# Side-chain swaps in a nanobody against a PRC-barrel protein

The target is a PRC-barrel domain-containing protein from Candidatus Accumulibacter: MWASTLLDYTIYSHEGEKVGDIKDFMLDVRSGKVLYALLSFGAIVGMGEKVFPVPWDALTVDARQERVVLNVAKAGLQDAPGFHKNSSPNIADPSWVREIHLYYGIRHQHQNAQG

Starting nanobody binder, numbered sequentially along the chain: QVQLVESGGGLVQAGGSLRLSCAASGFTGIIRNVHWYRQAPGKEREWVAAILWKSGRTHYADSVKGRFTISRDNAKNTVYLQMNSLKPEDTAVYYCNVNLRLGIRNREEYWGQGTQVTVSA

Computed backbone of the complex, before any changes:
């Protein structure tokens, strides 16, 4: 699938409600794997300036419905780890990786992160 | 300069219909997807419907499925929301949300100013 096609999709909850839109992907260029989808929440006033890194393993691509499904309940997104779009945090920092993966319930891989 | 012009709101009796429009102009680039949202007084903004521009694929909130239809006219860069079987609880300001690709790395969303829909009992 073309990356540009995925970037046009919207992210939905399992209940079918819109969660947000994909702004970009973050790759590990050595492996070619997608680490994060960078999400914005479209419905929250004032939150358009924040970007939320979502681990690839927390997402399911539904090519048949042309959408992306986030594997976390919508009610759990209020405290999602995120940053201002104008900031450039070191997302490879083990503390960032650990916080994001704990939030989305992903198996912790911090000892393998490259700084 | 990107401009969104929403229209088609008004007062209608329950059971009636309205057709909203959202015309996008003032940009060089492509539309990625378009959504309608609504906001009733004292409530948070609520997602209503989506259309993916390239494929025309649509998605709807459960509260409007079967009653509302989102569509587009590619040539006019315009999105419509046909609202049938309207209920008083559909009363809200309706906003279009247009997501554009303006350059290789320039993806921006724009919000309309809203159009009032009032459904009387």
């Amino acid at each position: 699938m073309w990356a540009s096609t995925l970037l046009d999709y919207t992210i939905y909850s399992h209940e079918g409600e819109k969660v947000g839109d994909i702004k970009d992907f973050m790759l590990d260029v050595r492996s070619g794997k997608v680490l994060y989808a960078l999400l914005s929440f479209g419905a929250i006033v004032g939150m358009g300036e924040k970007v939320f890194p979502v681990p690839w393993d927390a997402l399911t691509v539904d090519a048949r419905q042309e959408r992306v499904v986030l594997n976390v309940a919508k009610a759990g997104l209020q405290d999602a780890p995120g940053f201002h779009k104008n900031s450039s945090p070191n997302i490879a920092d083990p503390s960032w990786v650990r916080e994001i993966h704990l939030y989305y319930g992903i198996r912790h891989q911090h000892q393998n992160a490259q700084g | 300069q990107v401009q969104l012009v929403e229209s088609g709101g008004g007062l209608v009796q329950a059971g009636g219909s309205l057709r909203l429009s959202c015309a996008a102009s003032g940009f060089t680039g492509i539309i990625r997807n378009v959504h309608w949202y609504r906001q009733a007084p004292g409530k948070e903004r609520e997602w209503v419907a989506a259309i993916l521009w390239k494929s025309g694929r649509t998605h709807y909130a459960d509260s409007v499925k079967g009653r509302f239809t989102i569509s587009r006219d590619n040539a006019k860069n315009t999105v419509y929301l046909q609202m049938n079987s309207l209920k008083p609880e559909d009363t809200a300001v309706y906003y279009c949300n247009v997501n554009l690709r303006l350059g290789i790395r320039n993806r921006e969303e724009y919000w309309g100013q809203g159009t009032q829909v009032t459904v009387s009992a």

Every structure and outcome here reflects a computer model's view of the interface, not a lab measurement.

## 1. R32H+S55K+H59Y+E109L

Relative to the starting template, R32H+S55K+H59Y+E109L greatly weakened the predicted association. Binder R32 had formed a salt bridge with target D8, while S55 and H59 had hydrogen-bonded to target E66 and Y12. Removing E109 might have eased repulsion from target D21, but the mutant could not be placed reliably, and no single swap could be blamed.

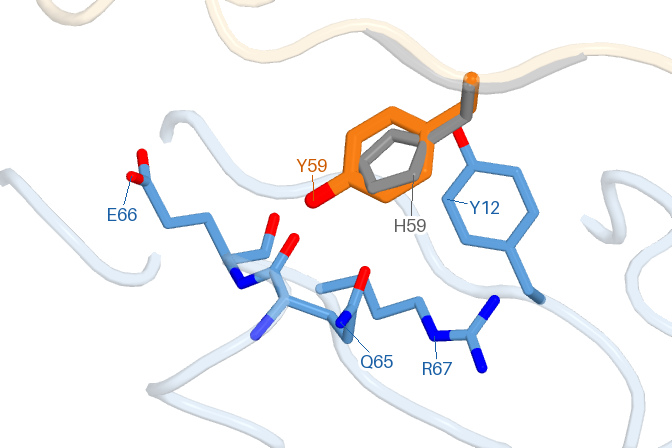
H59Y laid onto the template's pose near target Y12, Q65, E66 and R67, with the old side chain gray, the new one orange and target residues blue. In every panel, a dashed line is a polar contact in that particular model; the text goes by what most predictions agree on, which may be fewer bonds.

## 2. R57Y

With R57Y on the binder, predicted affinity decreased sharply. This CDR2 arginine had rested against target Q65 and E66, paired with the charge of E66 and hydrogen-bonded to the R64 backbone. Tyrosine gave no trustworthy pose, perhaps because its broad, rigid ring fitted that edge poorly.

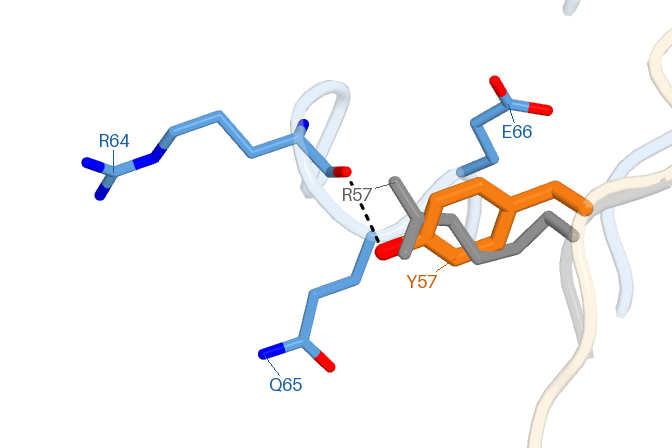
R57Y beside target R64, Q65 and E66.

## 3. H59Y

The predicted affinity for H59Y was badly compromised. Binder H59 had lain against target Y12 and R67, hydrogen-bonding to Y12 and the Q65 backbone. The mutant had no dependable pose. The longer tyrosine probably could not reproduce histidine's bonding geometry, and this swap alone could have accounted for the first mutant's result.

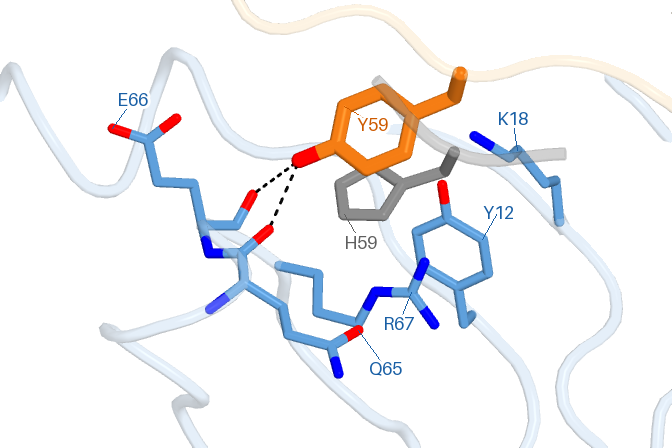
H59Y among target Y12, K18, Q65, E66 and R67.

## 4. N33I+H35Y+L52A+S55F

Looking at N33I+H35Y+L52A+S55F, the predicted binding verdict was strongly unfavorable. Binder N33, H35 and S55 had supplied hydrogen bonds to the target's D8 backbone, T10 and K18, and E66, respectively, and L52 had touched target Y9. With all of these changed, the binder's placement became uncertain and the individual effects were inseparable.

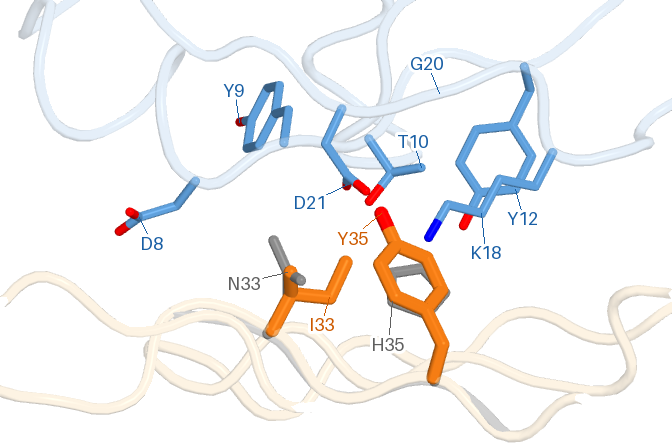
H35Y and N33I laid onto the template's pose near target D8, T10, Y12 and K18.

## 5. R32Y

The prediction was that R32Y strengthened binding. In CDR1, arginine's salt bridge to target D8 and hydrogen bonds to the L7 and I22 backbone gave way to a tyrosine simply resting against D8. Meanwhile, binder L52 reached D8, and R101 and R107 in CDR3 both formed salt bridges with it. These new contacts around the target's helical aspartate may have outweighed the losses. This mutant became the template.

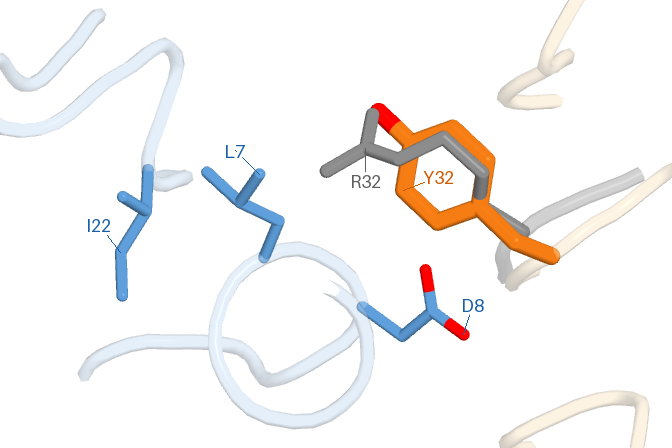
R32Y beside target L7, D8 and I22.

## 6. Y32M+R57I+R101S+R107Y

The modelled binding verdict for Y32M+R57I+R101S+R107Y was much worse, with no credible pose. The binder gave up the ring against target D8, the charge facing target E66 and both CDR3 arginines that paired with D8. Losing those arginines was a plausible cause, though it was not tested separately.

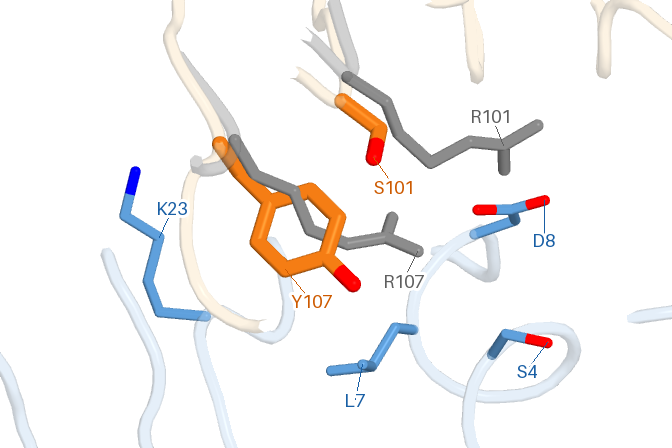
R107Y and R101S laid onto the template's pose near target S4, L7, D8 and K23.

## 7. H35F+L52I+R57I+G103S

Relative to the template, H35F+L52I+R57I+G103S strengthened the predicted association. Binder F35 kept histidine's contact with target T10 and K18, without the hydrogen bonds. I52 touched only target E66, where leucine had also reached D8 and Y9. I57 stayed against target Q65 and E66 but lost arginine's polar bonds, and position 103 made no consistent contact before or after.

Nonpolar side chains can cover the carbon-rich portions of lysine, glutamine and glutamate, which may explain the gain, although this mutant could not apportion credit. All four swaps entered the template.

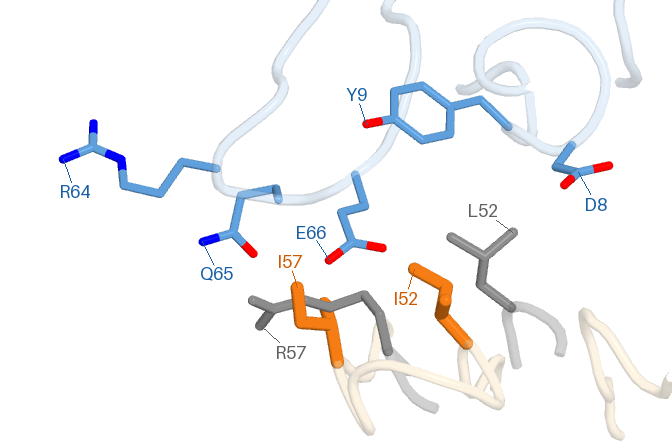
R57I and L52I near target D8, Y9, R64, Q65 and E66.

## 8. I52L

With I52L on the binder, predicted affinity fell far below the template's. Either side chain touched target E66, while binder H59 gained a hydrogen bond to target Y12 and lost its snug contact with Q65. These small changes did not explain so large a drop, but the reversion showed that isoleucine was preferred in this background.

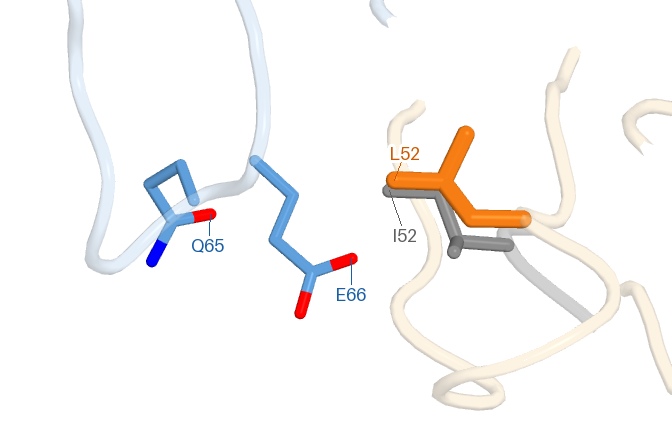
I52L beside target Q65 and E66.

## 9. F35H

The predicted affinity for F35H was compromised. Histidine still lay against target T10 and K18 and regained a hydrogen bond to K18, while binder framework residue E44 lost touch with target V45. Covering this patch with a nonpolar ring seemed to be worth more than the hydrogen bond, so F35 stayed.

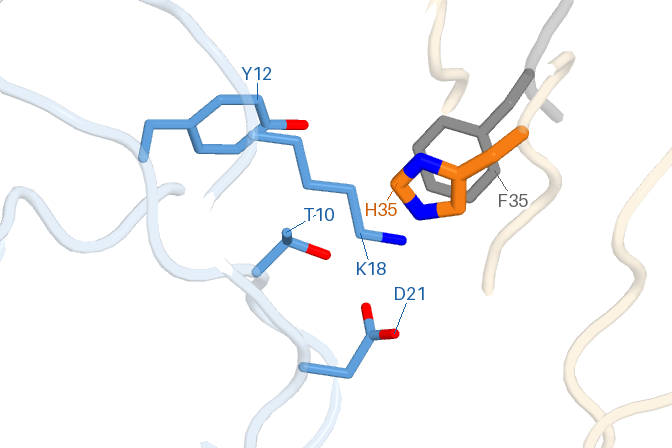
F35H among target T10, Y12, K18 and D21.

## 10. N33R+F35D+I52N+R107Y

Looking at N33R+F35D+I52N+R107Y, the computed binding verdict was heavily unfavorable, and no reliable pose emerged. Polar groups replaced the binder's nonpolar cover over target T10, K18 and E66. The swaps also removed N33, which had bonded to the target's D8 backbone, and R107, which had engaged target S4, L7 and D8. Any of these could have contributed.

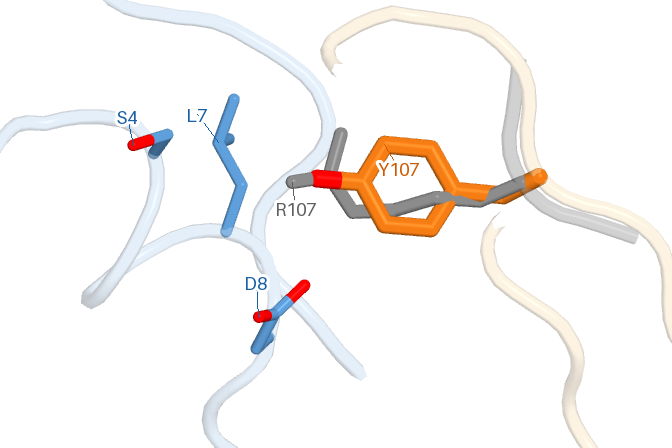
R107Y laid onto the template's pose near target S4, L7 and D8.

## 11. Y32R+N33Q+I52A+I57A

The prediction was that Y32R+N33Q+I52A+I57A weakened binding severely. Binder R32 recovered its salt bridge with target D8, and Q33 bonded to the target backbone at E66 instead of D8. A52 still touched E66, and binder S55 gained contacts there, but A57 reached only target Q65. The added polar bonds perhaps could not make up for trimming both isoleucines and losing the tyrosine.

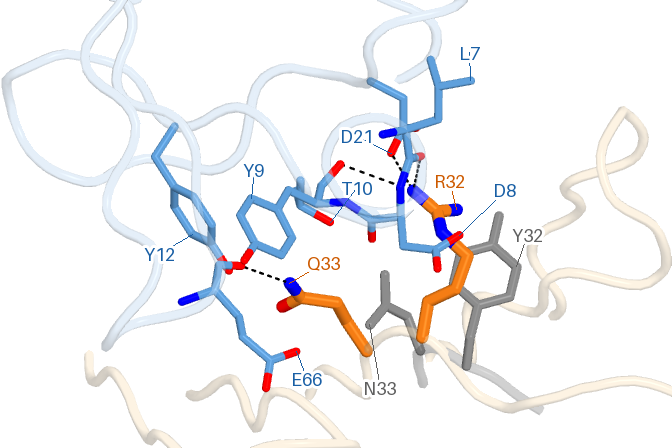
Y32R and N33Q near target L7, D8, T10 and E66.

## 12. Y32D+I57L+H59F+R107K

The predicted binding verdict for Y32D+I57L+H59F+R107K was far worse, and the binder's position was unresolved. Aspartate put a negative charge where tyrosine had touched target D8, and phenylalanine could not supply H59's hydrogen bond to the target's Q65 backbone. Those looked likelier culprits than the conservative I57L and R107K, but none was isolated.

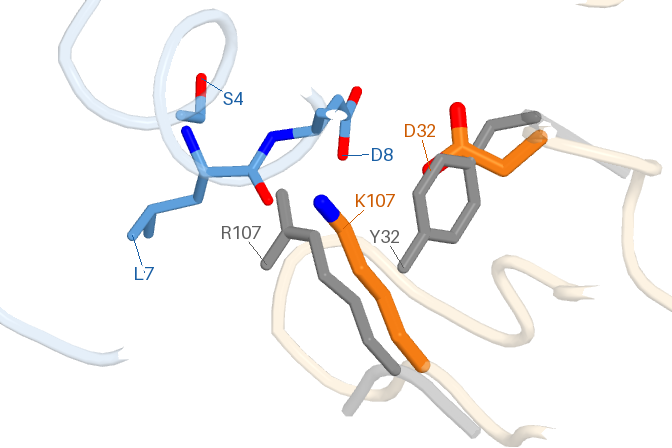
R107K and Y32D laid onto the template's pose near target S4, L7 and D8.

## 13. I52N+H59N+R101L+R107L

Relative to the template, I52N+H59N+R101L+R107L greatly weakened the predicted association, leaving no convincing pose. Leucines could not replace the CDR3 salt bridges to target D8. The asparagines also offered less nonpolar surface where binder I52 had met target E66 and H59 had met Y12, Q65 and R67, so both ends of the interface probably suffered.

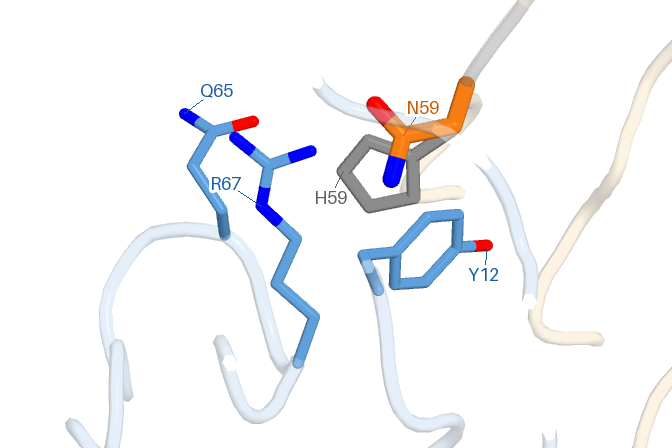
H59N laid onto the template's pose near target Y12, Q65 and R67.

## 14. Y32R+F35L+A50S+I52L

With Y32R+F35L+A50S+I52L on the binder, computed affinity decreased steeply and no pose could be trusted. The rings against target D8 and against T10 and K18 were gone, and binder A50, which had only grazed target Y12, became polar. I52L had already been very costly alone, so this said little about its companions.

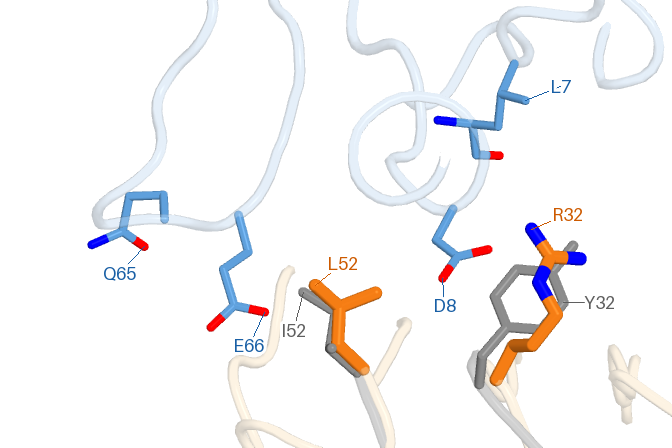
Y32R and I52L laid onto the template's pose near target L7, D8, Q65 and E66.

## 15. Y32F+N33S+I52V+S55R

The predicted affinity for Y32F+N33S+I52V+S55R was severely compromised. Three swaps modestly trimmed binder side chains that had met target D8 or E66, while arginine replaced the small serine hydrogen-bonded to E66. The charges were complementary, but the bulk may not have fitted. Without a dependable pose, the cause stayed open.

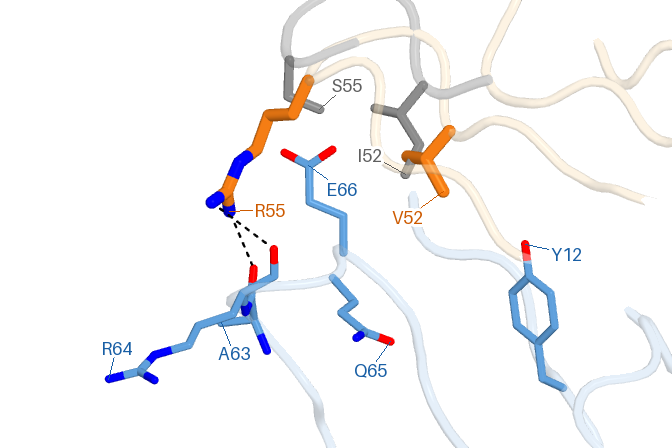
S55R and I52V near target Y12, R64, Q65 and E66.

## 16. Y32S+N33K+I57R+R107E

Looking at Y32S+N33K+I57R+R107E, the predicted binding verdict was very unfavorable. The binder shifted, and its K33, R57 and R105 formed salt bridges with target D21, E66 and D24, respectively. However, S32 only brushed target D8, and E107 gave up arginine's hold on target S4, L7 and D8 for a faint contact with K23. The new charge pairs apparently did not compensate for the looser grip on the helix.

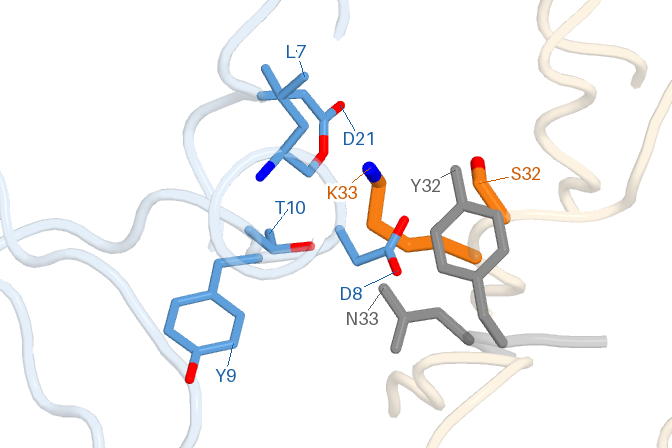
N33K and Y32S near target L7, D8, T10 and D21.

## 17. N33S+F35Y+I52V+R101G

The prediction was that N33S+F35Y+I52V+R101G weakened binding substantially. Glycine removed a salt bridge to target D8, serine and valine shortened side chains facing target D8 and E66, and tyrosine added a hydroxyl to the ring over target T10 and K18. The placement was too uncertain to show which mattered.

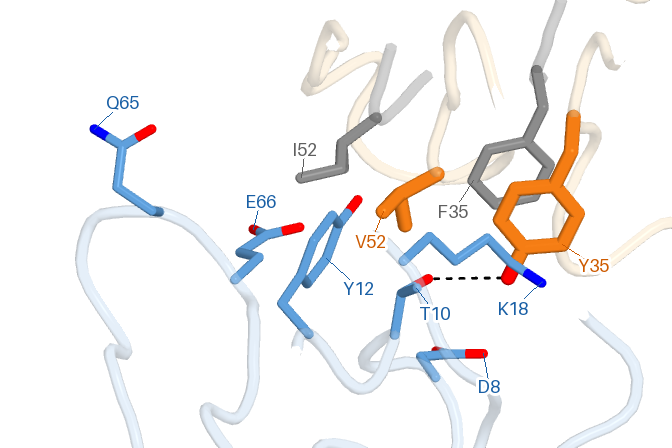
F35Y and I52V near target T10, K18, Q65 and E66.

## 18. Y32R+N33D+F35H+N99E

The modelled binding verdict for Y32R+N33D+F35H+N99E was much worse. Binder R32 bonded to the target's D8 backbone, D33 bonded to T10 instead of D8, and H35 touched only K18. Position 99, previously without a steady contact, now paired with target K18 but sat near the like-charged D21. Binder R107 traded its bonds to target S4 and D8 for ones to L7, D21 and I22. That rearrangement may have added to the cost already seen for F35H.

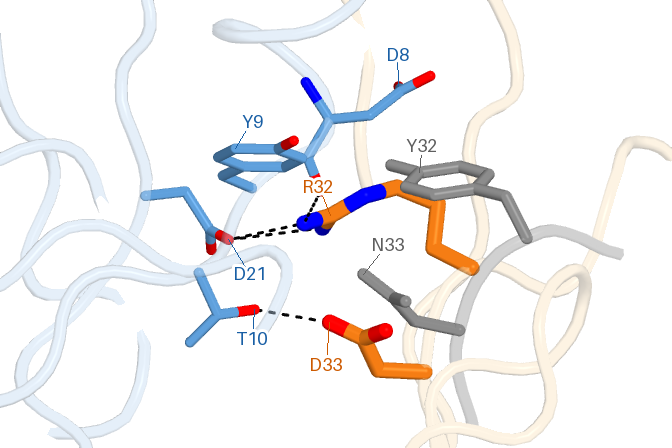
Y32R and N33D near target D8, Y9, T10 and D21.

## What this target wants

The best design was mutant 7, carrying R32Y+H35F+L52I+R57I+G103S. Its predicted binding was far better than the start's, with moderate confidence in the interface.

Final sequence: QVQLVESGGGLVQAGGSLRLSCAASGFTGIIYNVFWYRQAPGKEREWVAAIIWKSGITHYADSVKGRFTISRDNAKNTVYLQMNSLKPEDTAVYYCNVNLRLSIRNREEYWGQGTQVTVSA

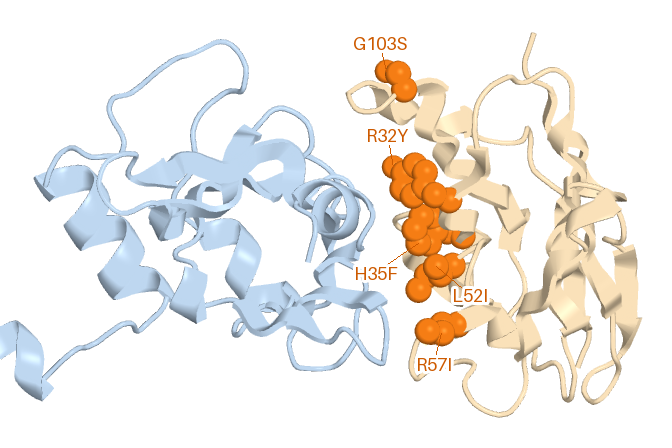
The final complex, with the target pale blue, the binder pale orange and side chains that differ from the start as orange spheres.

At the target helix around D8, the predictions favored binder Y32 for surface contact, N33 for a backbone hydrogen bond, and R101 and R107 for salt bridges. Over target T10 and K18, they favored the nonpolar ring of F35, with binder framework residues Y37 and W47 also engaging K18. Along target Q65 to R67, they favored branched, nonpolar I52 and I57 beside hydrogen-bonding S55 and H59. Single swaps supported Y32, F35, I52 and H59, while the other preferences were less certain.

The predictions argued against tyrosine at binder 57 or 59, leucine at 52 and histidine at 35 in the backgrounds tested, and every mutant that replaced R101 or R107 fared much worse, though always alongside other swaps. They favored keeping positive charge near target D8 and close nonpolar contact along K18 and E66 over simply adding hydrogen bonds or salt bridges.